# Fitting an antibody to L-dopachrome isomerase

A lysine on a loop of the target, a bacterial L-dopachrome isomerase, meets both chains of the starting antibody Fv, pairing with a heavy-chain glutamate and hydrogen-bonding to a light-chain asparagine.

Target: MPVIHTHVSVKTTKEQREALKSIYGQAITAVPGKSESWLMCPFEDEMPIYFAGDDAPAAYIEVNVFGNKVDRSAWEKLTAEIMQGLHDVLGINEDRTYIRYTATLDWGWNGSNF

Starting antibody: VH: QVQLQESGAEVMKPGASVKISCKATGYTLTHYYMEWVKQRPGHGLEWIGEILPGNGKTYYNEKFKGKATFTADTSSNTAYMQLSSLTSEDSAVYYCAREEDQVLYWGQGTTLTVSS VL: DIELTQSPATLSVTPGDSVSLSCRASQSVRRILHWYQQKSHESPRLLIKYAKFLESGIPSRFSGSGSGTDFTLSINSVETEDFGMYFCQQNYGLPLTFGGGTKLEIK

The predicted pose of the binder on its target:
């Protein structure tokens, strides 16, 4: 059960969001036992983002997964794929992108907690 | 439909080795841990260990180190467990199970009988 | 290792009775505890995941509760098809461990 939450300071089109959704759907399989079938991809665009005092195009990505046993090598693969996607689709440089990773057992769905 | 199909029952002599297969259908083997479990009367269910087929990482229960070896063939979407130096204590039903979100989804089991 | 202790070992009931099966962990497993049914010569069948989530296709007479170290599987109005072995399994930590089981049998 994964979430890839995208925050960017640029405007996005539907076509760009669909492209990123497809990239994220493939990328999430780097996390063992995760697939696009349970993936949520929120997008927030045109967010004011200052990085090092500068408001040039930037991204802040949150990757949250259900679990307590995630291999760190999965994060490395996700970083590479997500940052390449943001660069190719939105023109946002990797040196202006943060990705924060969280694995937790504190997860709710369908009226209950896991 | 996701399914795990294990190889058929085996009858083996002490000292031999056996290789049990677990063929996955309906999903890509490489993206999920495969668990291996032993069941025999009087000893319940025992976790043998796991493999991540995509990178070959394995984790063995200390009790089974040196007994069991996990491999996978991603081209055939099949996981394997080899048991070496068989004794009567290895007579059991062996299950493979796919792990998804820390839940196990089981194959049908393979019965191994080790006798003289 | 996280030890799971099931009680009772055997539970003899008449169809229509309601029953509860206990599973206790030697340390907290949060809610990463699952219940399986196993009939003779069959593989384990998942009933309840994450202590209380009913697996798809499992009758609503099955329910689960608990968190941490104390867990219960309940069967409301046992049917003849429910007789068999029941065991809990934790996937919070390695090694994965199983309870010793509770046999549900006809009285």

All structures and outcomes here are computed, and none has been tested by experiment. Antibody residues carry H: (heavy) or L: (light), while target residues, such as that lysine, K69, have no prefix. Numbering is sequential along each chain. Each mutant is made from and compared with the parent, the best design so far, which changes only where stated.

## The light-chain loops and CDR-H1

Q: In CDR-L3, L:Y92 rests on L105, and its backbone hydrogen-bonds to N68. Would you expect Y to F at position L:92 to destabilise the complex?

A: No, predicted stability stays about the same. Phenylalanine keeps these contacts, and L:I32 now meets F66. The hydroxyl appears dispensable.

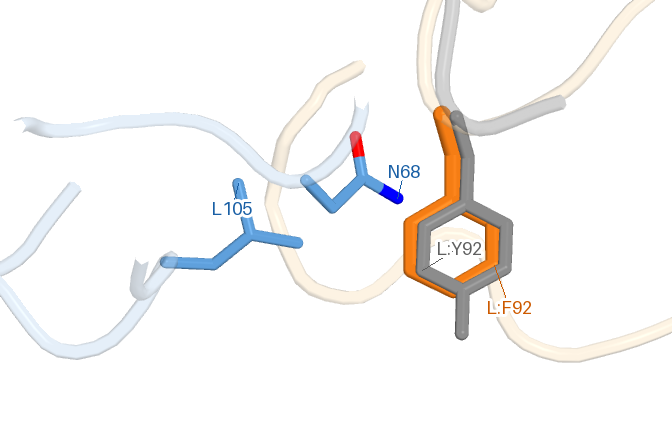
Y to F at position L:92 beside N68 and L105, with the old side chain gray, the new one orange and target residues blue. The close-ups each come from a single predicted structure, whose polar contacts are dashed; the text counts only contacts that most of the models share.

Q: A mutant combines L to F at position H:29, Y to F at H:32, R to K at L:31 and G to S at L:93. Of the original residues, only H:Y32 (on G33) and L:R31 (on F114) steadily touch the target. Where does it stand against the parent?

A: Far behind in predicted binding. The replacements keep those contacts, but H:Q102 leaves K69 and L:N91 loses its backbone bond to it. No single mutation can be blamed.

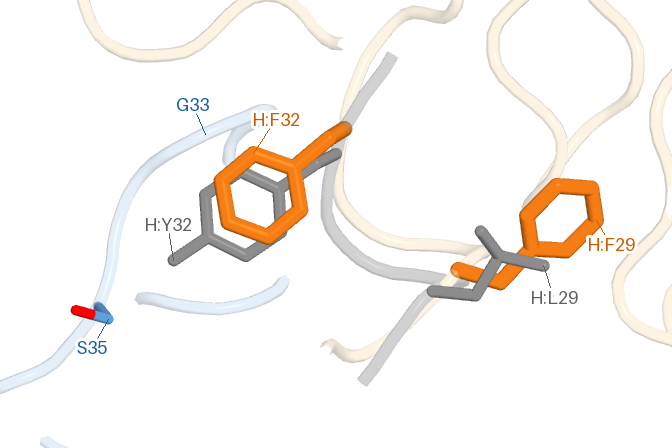
Y to F at position H:32 and L to F at H:29, with G33 and S35.

Q: H:Y32 touches G33, and L:F53 in CDR-L2 lies against W109, S112, N113 and F114. Does Y to P at position H:32, with F to K at L:53, weaken or strengthen binding?

A: It greatly weakens predicted binding. No reliable bound arrangement emerges, so there are no contacts to interpret. Proline may distort CDR-H1, or lysine may be a poor substitute for a ring.

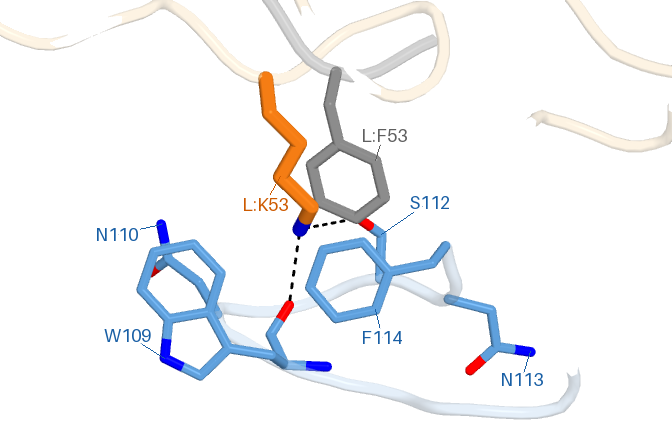
F to K at position L:53, with W109, S112, N113 and F114.

Q: L:R31 touches F114, and L:N91 hydrogen-bonds to K69. Does R to M at position L:31, with N to S at L:91, improve binding?

A: No, predicted binding declines sharply. Methionine reaches N113 and F114, but serine only grazes N68. K69 gains H:Y33 and H:E50, while the H:K57 salt bridge to D71 and the H:Q102 bond to the N68 backbone disappear. Disturbing this polar network may be the cost.

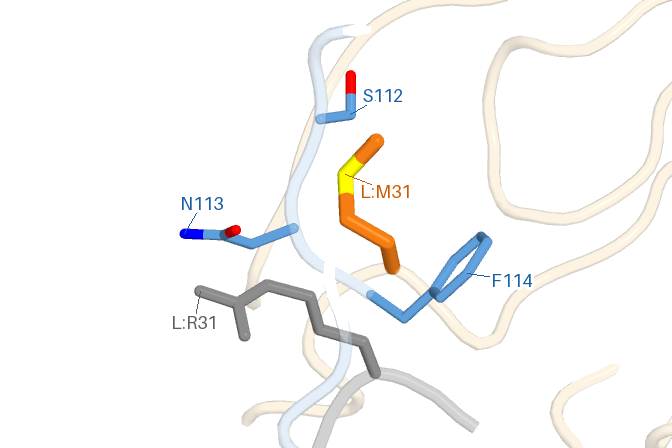
R to M at position L:31, with S112, N113 and F114.

Q: H:H31 rests on T29 and bonds backbone to backbone with G33, while L:R30 lies on L105 and pairs with D106. Would you expect H to Q at position H:31, with R to I at L:30, to destabilise the complex?

A: Yes, it is predicted to be less stable. Glutamine keeps the G33 bond but loses T29. Isoleucine hardly reaches L105 and has no charge for D106. Either loss could matter, as could contacts lost at K69 and D71.

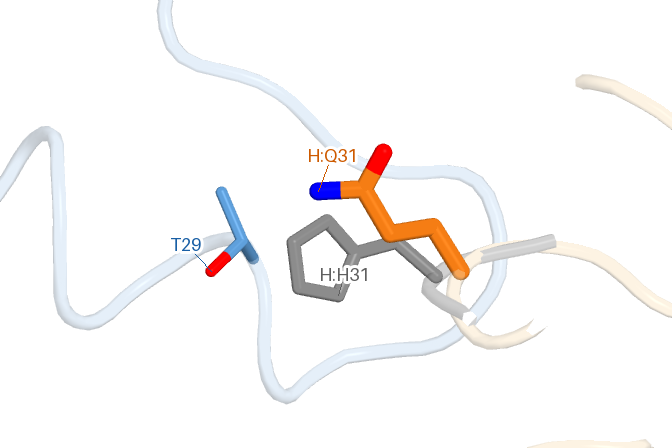
H to Q at position H:31, with T29.

## The target's two ends

Q: H:Y32 touches G33. In CDR-H3, H:D101 contacts M1, bonds to its backbone and forms a salt bridge with K34. Where does a mutant with Y to E at position H:32 and D to E at H:101 stand?

A: Ahead in predicted binding, and it becomes the parent. H:E32 only brushes G33. H:E101 keeps the aspartate's contacts, adding packing against K34 and a backbone bond with G33. Its extra methylene may let the loop settle more comfortably.

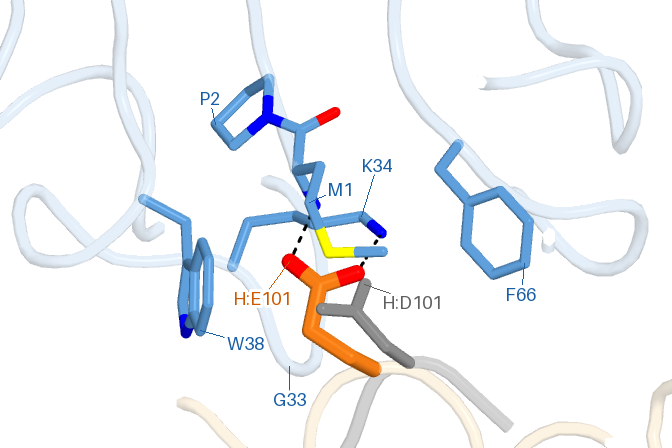
D to E at position H:101, with M1, G33 and K34.

Q: L:F53 covers W109, S112, N113 and F114 in the target's C-terminal tail. Does F to Y at position L:53 weaken or strengthen binding?

A: It greatly weakens predicted binding. Tyrosine touches W109 and bonds to its backbone but loses the rest, while heavy-chain contacts with T29, G33 and N68 slip. In this parent, accommodating the hydroxyl seems to shift the whole antibody.

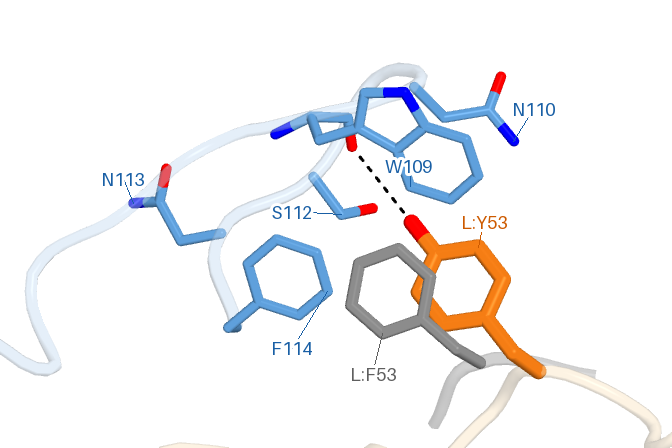
F to Y at position L:53, with W109, S112, N113 and F114.

Q: H:E101 engages M1, G33 and K34. Does E to D at position H:101 improve on the parent?

A: No, predicted binding falls steeply. The salt bridge and M1 contacts survive, but the K34 packing and G33 bond go. Since H:E32 is unchanged, this isolates position H:101 and suggests that reach matters even when charge is equal.

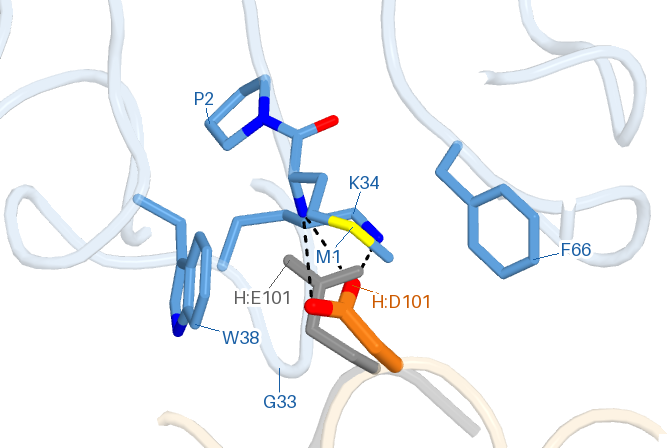
E to D at position H:101, with M1, G33 and K34.

Q: L:F53 sits against the tail, and L:N91 bonds to K69. Would you expect F to T at position L:53, with N to Q at L:91, to destabilise the complex?

A: Yes, predicted stability drops greatly. Threonine scarcely reaches W109, and glutamine leaves K69, merely skimming N68. K69 gains salt bridges with H:E35 and H:E50, which apparently cannot offset the losses.

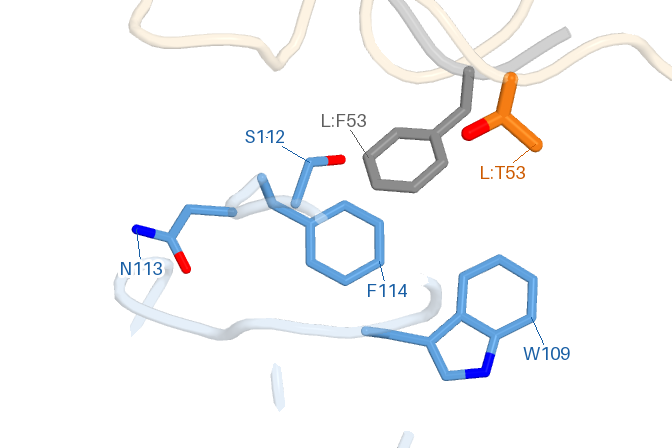
F to T at position L:53, with W109, S112, N113 and F114.

Q: L:R30 contacts L105 and D106, and L:K52 touches S112. Where does a mutant with R to K at position L:30 and K to T at L:52 stand?

A: Far behind the parent in predicted binding. Lysine keeps the D106 salt bridge but loses L105, and threonine lets go of S112. CDR-H3 also loses bonds to the G33 and N68 backbones. Arginine may offer more than charge, though its effect is not isolated.

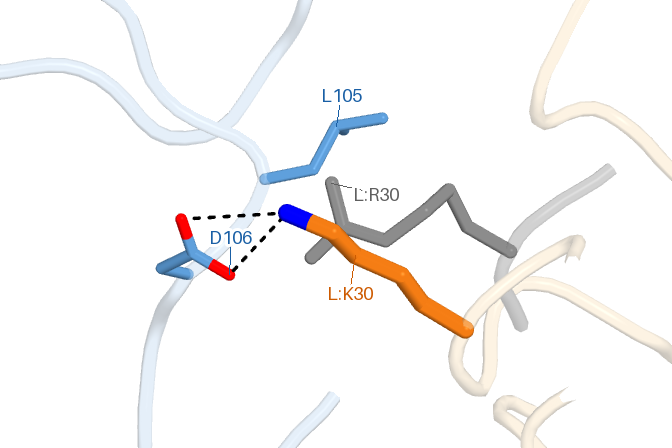
R to K at position L:30, with L105 and D106.

## Around CDR-H2 and CDR-L2

Q: In CDR-H2, H:L52 rests on P32. Does L to Y at position H:52 weaken or strengthen binding?

A: It strengthens predicted binding, and this mutant becomes the parent. Tyrosine touches the same P32, so no new partner explains the gain. Aromatic rings often stack well against proline, which may be the reason.

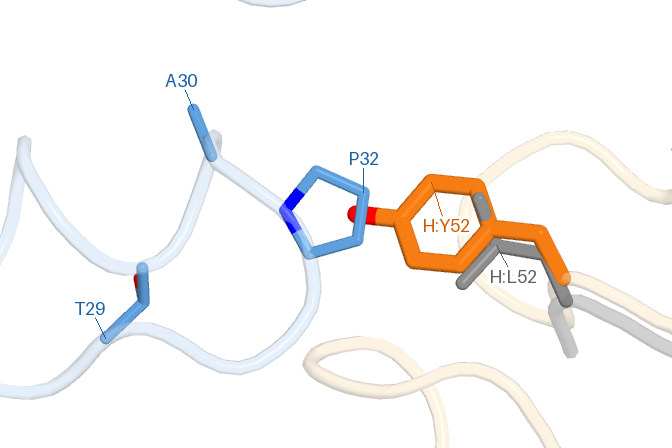
L to Y at position H:52, with T29, A30 and P32.

Q: L:Y50 touches F66 and F114, L:F53 the tail, and L:Y92 both N68 and L105, while L:G93 has no steady partner. Does binding improve with Y to F at position L:50, F to Y at L:53, Y to L at L:92 and G to S at L:93?

A: Yes, predicted binding improves, and all four mutations pass into the parent. L:F50 keeps its aromatic neighbours. L:Y53 now bonds to the W109 and S112 backbones while lying against W109, S112 and F114. L:L92 keeps only the N68 bond, and L:S93 stays free. K69 loses a hydrogen bond with L:N91 but gains H:Y33, H:E35 and H:E50. The accompanying mutations may let the previously costly tyrosine fit, but none can be credited alone.

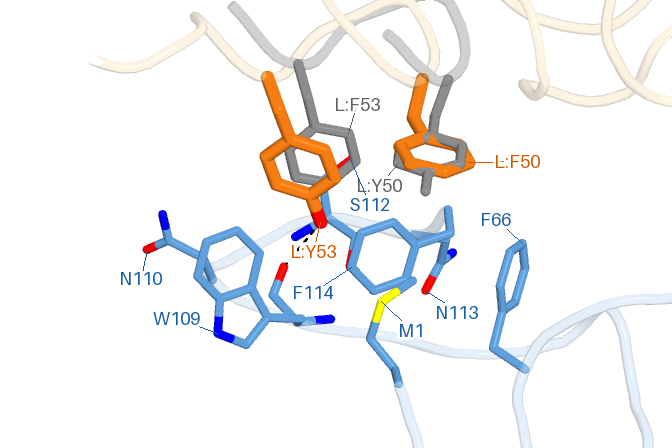
F to Y at position L:53 and Y to F at L:50, with F66, W109, S112 and F114.

Q: H:N55 bonds to D71, H:E100 grazes G33 and W38, L:K52 brushes S112, and L:Y53 holds the tail. Would you expect N to K at position H:55, E to T at H:100, K to Q at L:52 and Y to H at L:53 to destabilise the complex?

A: Yes, it is predicted to be less stable. Lysine gives up D71, while threonine and glutamine make only glancing contact. Histidine touches W109 and F114 and bonds to S112, but lacks tyrosine's bonds to the backbone. The losses at H:55 and L:53 are both plausible causes.

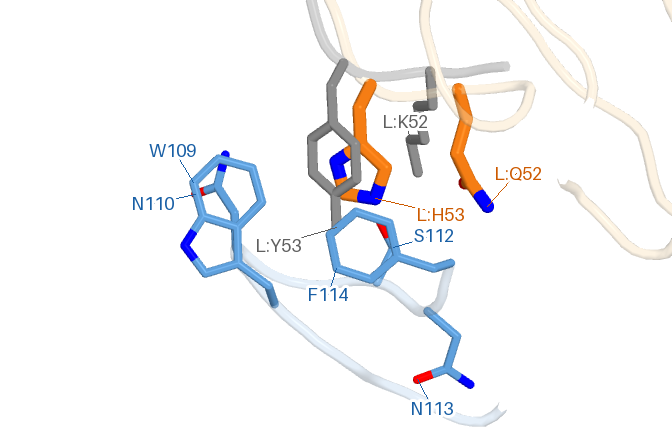
Y to H at position L:53 and K to Q at L:52, with W109, S112, N113 and F114.

## Across the heavy- and light-chain surfaces

Q: H:E101 engages M1, G33 and K34, and L:Y53 engages W109, S112 and F114. Where does a mutant with E to D at position H:101 and Y to F at L:53 stand?

A: Far behind the parent in predicted binding. Phenylalanine keeps the packing without the hydrogen bonds. Aspartate is suspect given its earlier cost, but here it retains all of glutamate's contacts, so they cannot confirm that explanation.

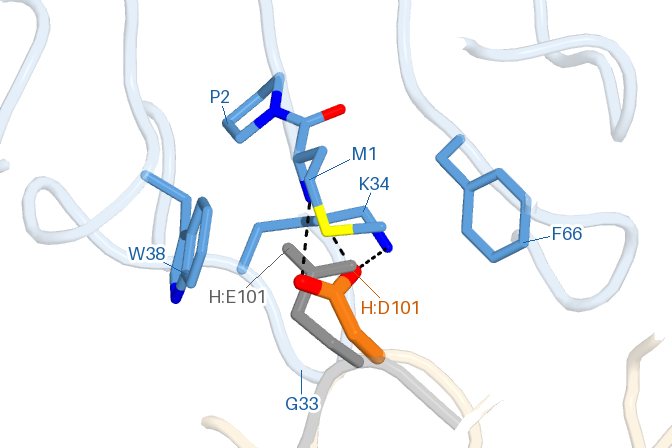
E to D at position H:101, with M1, G33 and K34.

Q: H:H31 meets T29 and G33, H:Y52 meets P32, L:R30 meets L105 and D106, and L:L92 bonds to N68. Does combining H to S at position H:31, Y to F at H:52, R to H at L:30 and L to A at L:92 weaken or strengthen binding?

A: It greatly weakens predicted binding. The G33, P32 and N68 contacts persist, but T29 and L105 are released, the D106 salt bridge becomes a hydrogen bond, and L:Y53 leaves S112. The shorter side chains at H:31 and L:30 may be responsible.

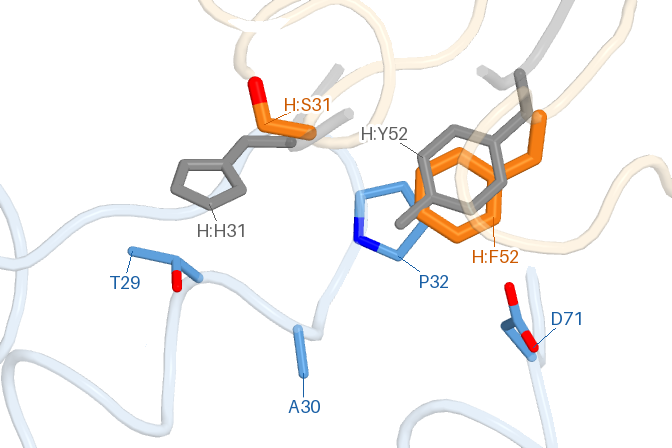
H to S at position H:31 and Y to F at H:52, with T29, A30, P32 and D71.

Q: H:Y33 lies against P32 and K69, and L:F50 against F66 and F114. Does Y to F at position H:33, with F to S at L:50, improve binding?

A: No, predicted binding declines sharply. H:F33 keeps its partners, whereas serine loses F66. Removing the ring from that aromatic cluster is the likelier cause, though the H:Y33 hydroxyl could also matter.

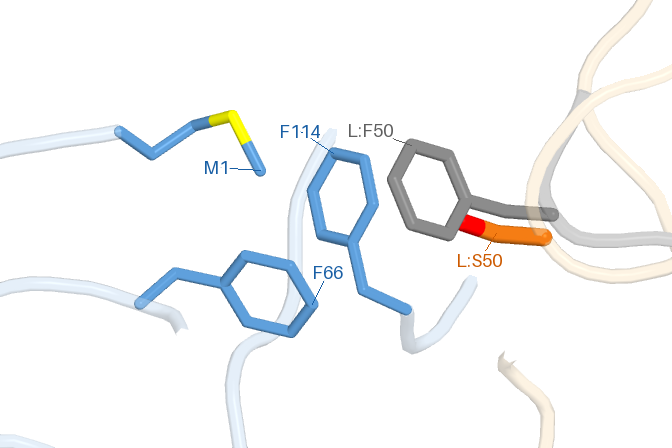
F to S at position L:50, with M1, F66 and F114.

Q: L:Y53 lies on the tail and bonds to the W109 and S112 backbones. Would you expect Y to F at position L:53 to destabilise the complex?

A: No, predicted stability is about level. Phenylalanine loses the hydrogen bonds but keeps the packing and adds N113, so the ring seems to do most of the work. This also points to H:D101 as the liability when it accompanies this mutation.

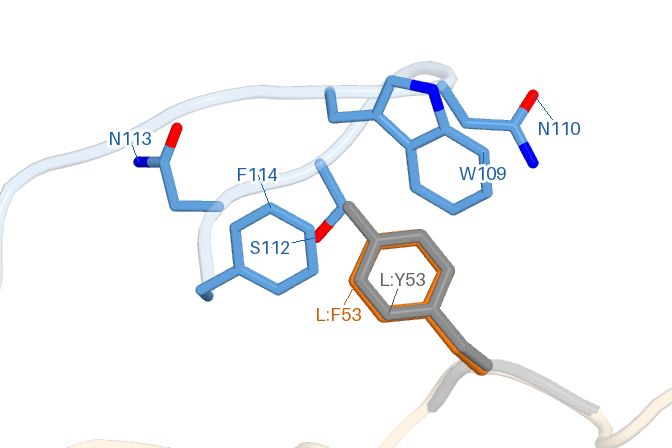
Y to F at position L:53, with W109, S112, N113 and F114.

Q: H:E99 lies against K69 in a salt bridge, and L:Y53 holds the tail. Where does a mutant with E to Y at position H:99 and Y to F at L:53 stand?

A: Far behind the parent in predicted binding. H:Y99 still touches K69 but cannot balance its charge, and CDR-H3 loses bonds to the G33 and N68 backbones. L:F53 keeps its packing and is tolerated alone, so replacing the acid probably causes the drop.

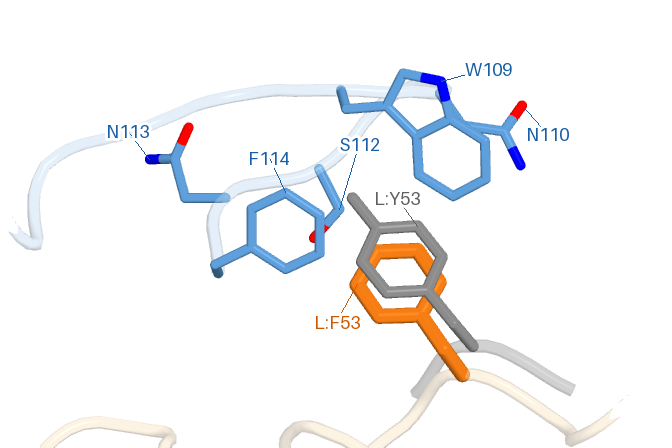
Y to F at position L:53, with W109, S112, N113 and F114.

## The whole interface

The best design is predicted to bind far better than the start. Its new residues are H:E32, H:Y52, H:E101, L:F50, L:Y53, L:L92 and L:S93.

Final antibody: VH: QVQLQESGAEVMKPGASVKISCKATGYTLTHEYMEWVKQRPGHGLEWIGEIYPGNGKTYYNEKFKGKATFTADTSSNTAYMQLSSLTSEDSAVYYCAREEEQVLYWGQGTTLTVSS VL: DIELTQSPATLSVTPGDSVSLSCRASQSVRRILHWYQQKSHESPRLLIKFAKYLESGIPSRFSGSGSGTDFTLSINSVETEDFGMYFCQQNLSLPLTFGGGTKLEIK

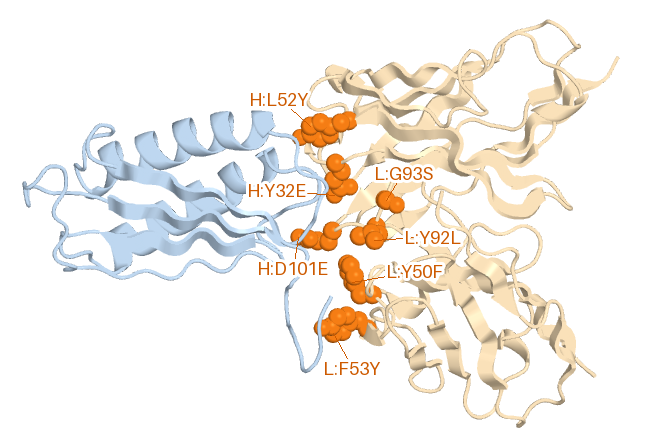
The final complex, with the target pale blue, the antibody pale orange and side chains that differ from the start as orange spheres.

The predictions favor acids facing the target's lysines: glutamate at H:101, reaching K34 and M1, and glutamate at H:99 for K69. H:E35 and H:E50 also pair with K69, but those bridges appear in poorer mutants too and do not signal improvement by themselves.

They also favor aromatic rings: tyrosine at H:52 against P32, a ring at L:50 against F66 and F114, and another at L:53 on the tail. Phenylalanine serves at L:53 in both light-chain settings, whereas tyrosine does well only alongside the other light-chain mutations.

Less certain evidence, from combined mutations, supports histidine at H:31 for T29, asparagine at H:55 for D71, and arginine at L:30 for L105 and D106. The changes to avoid, by these predictions, are shortening H:E101, removing the charge at H:99, and replacing the CDR-L2 rings with small or charged side chains.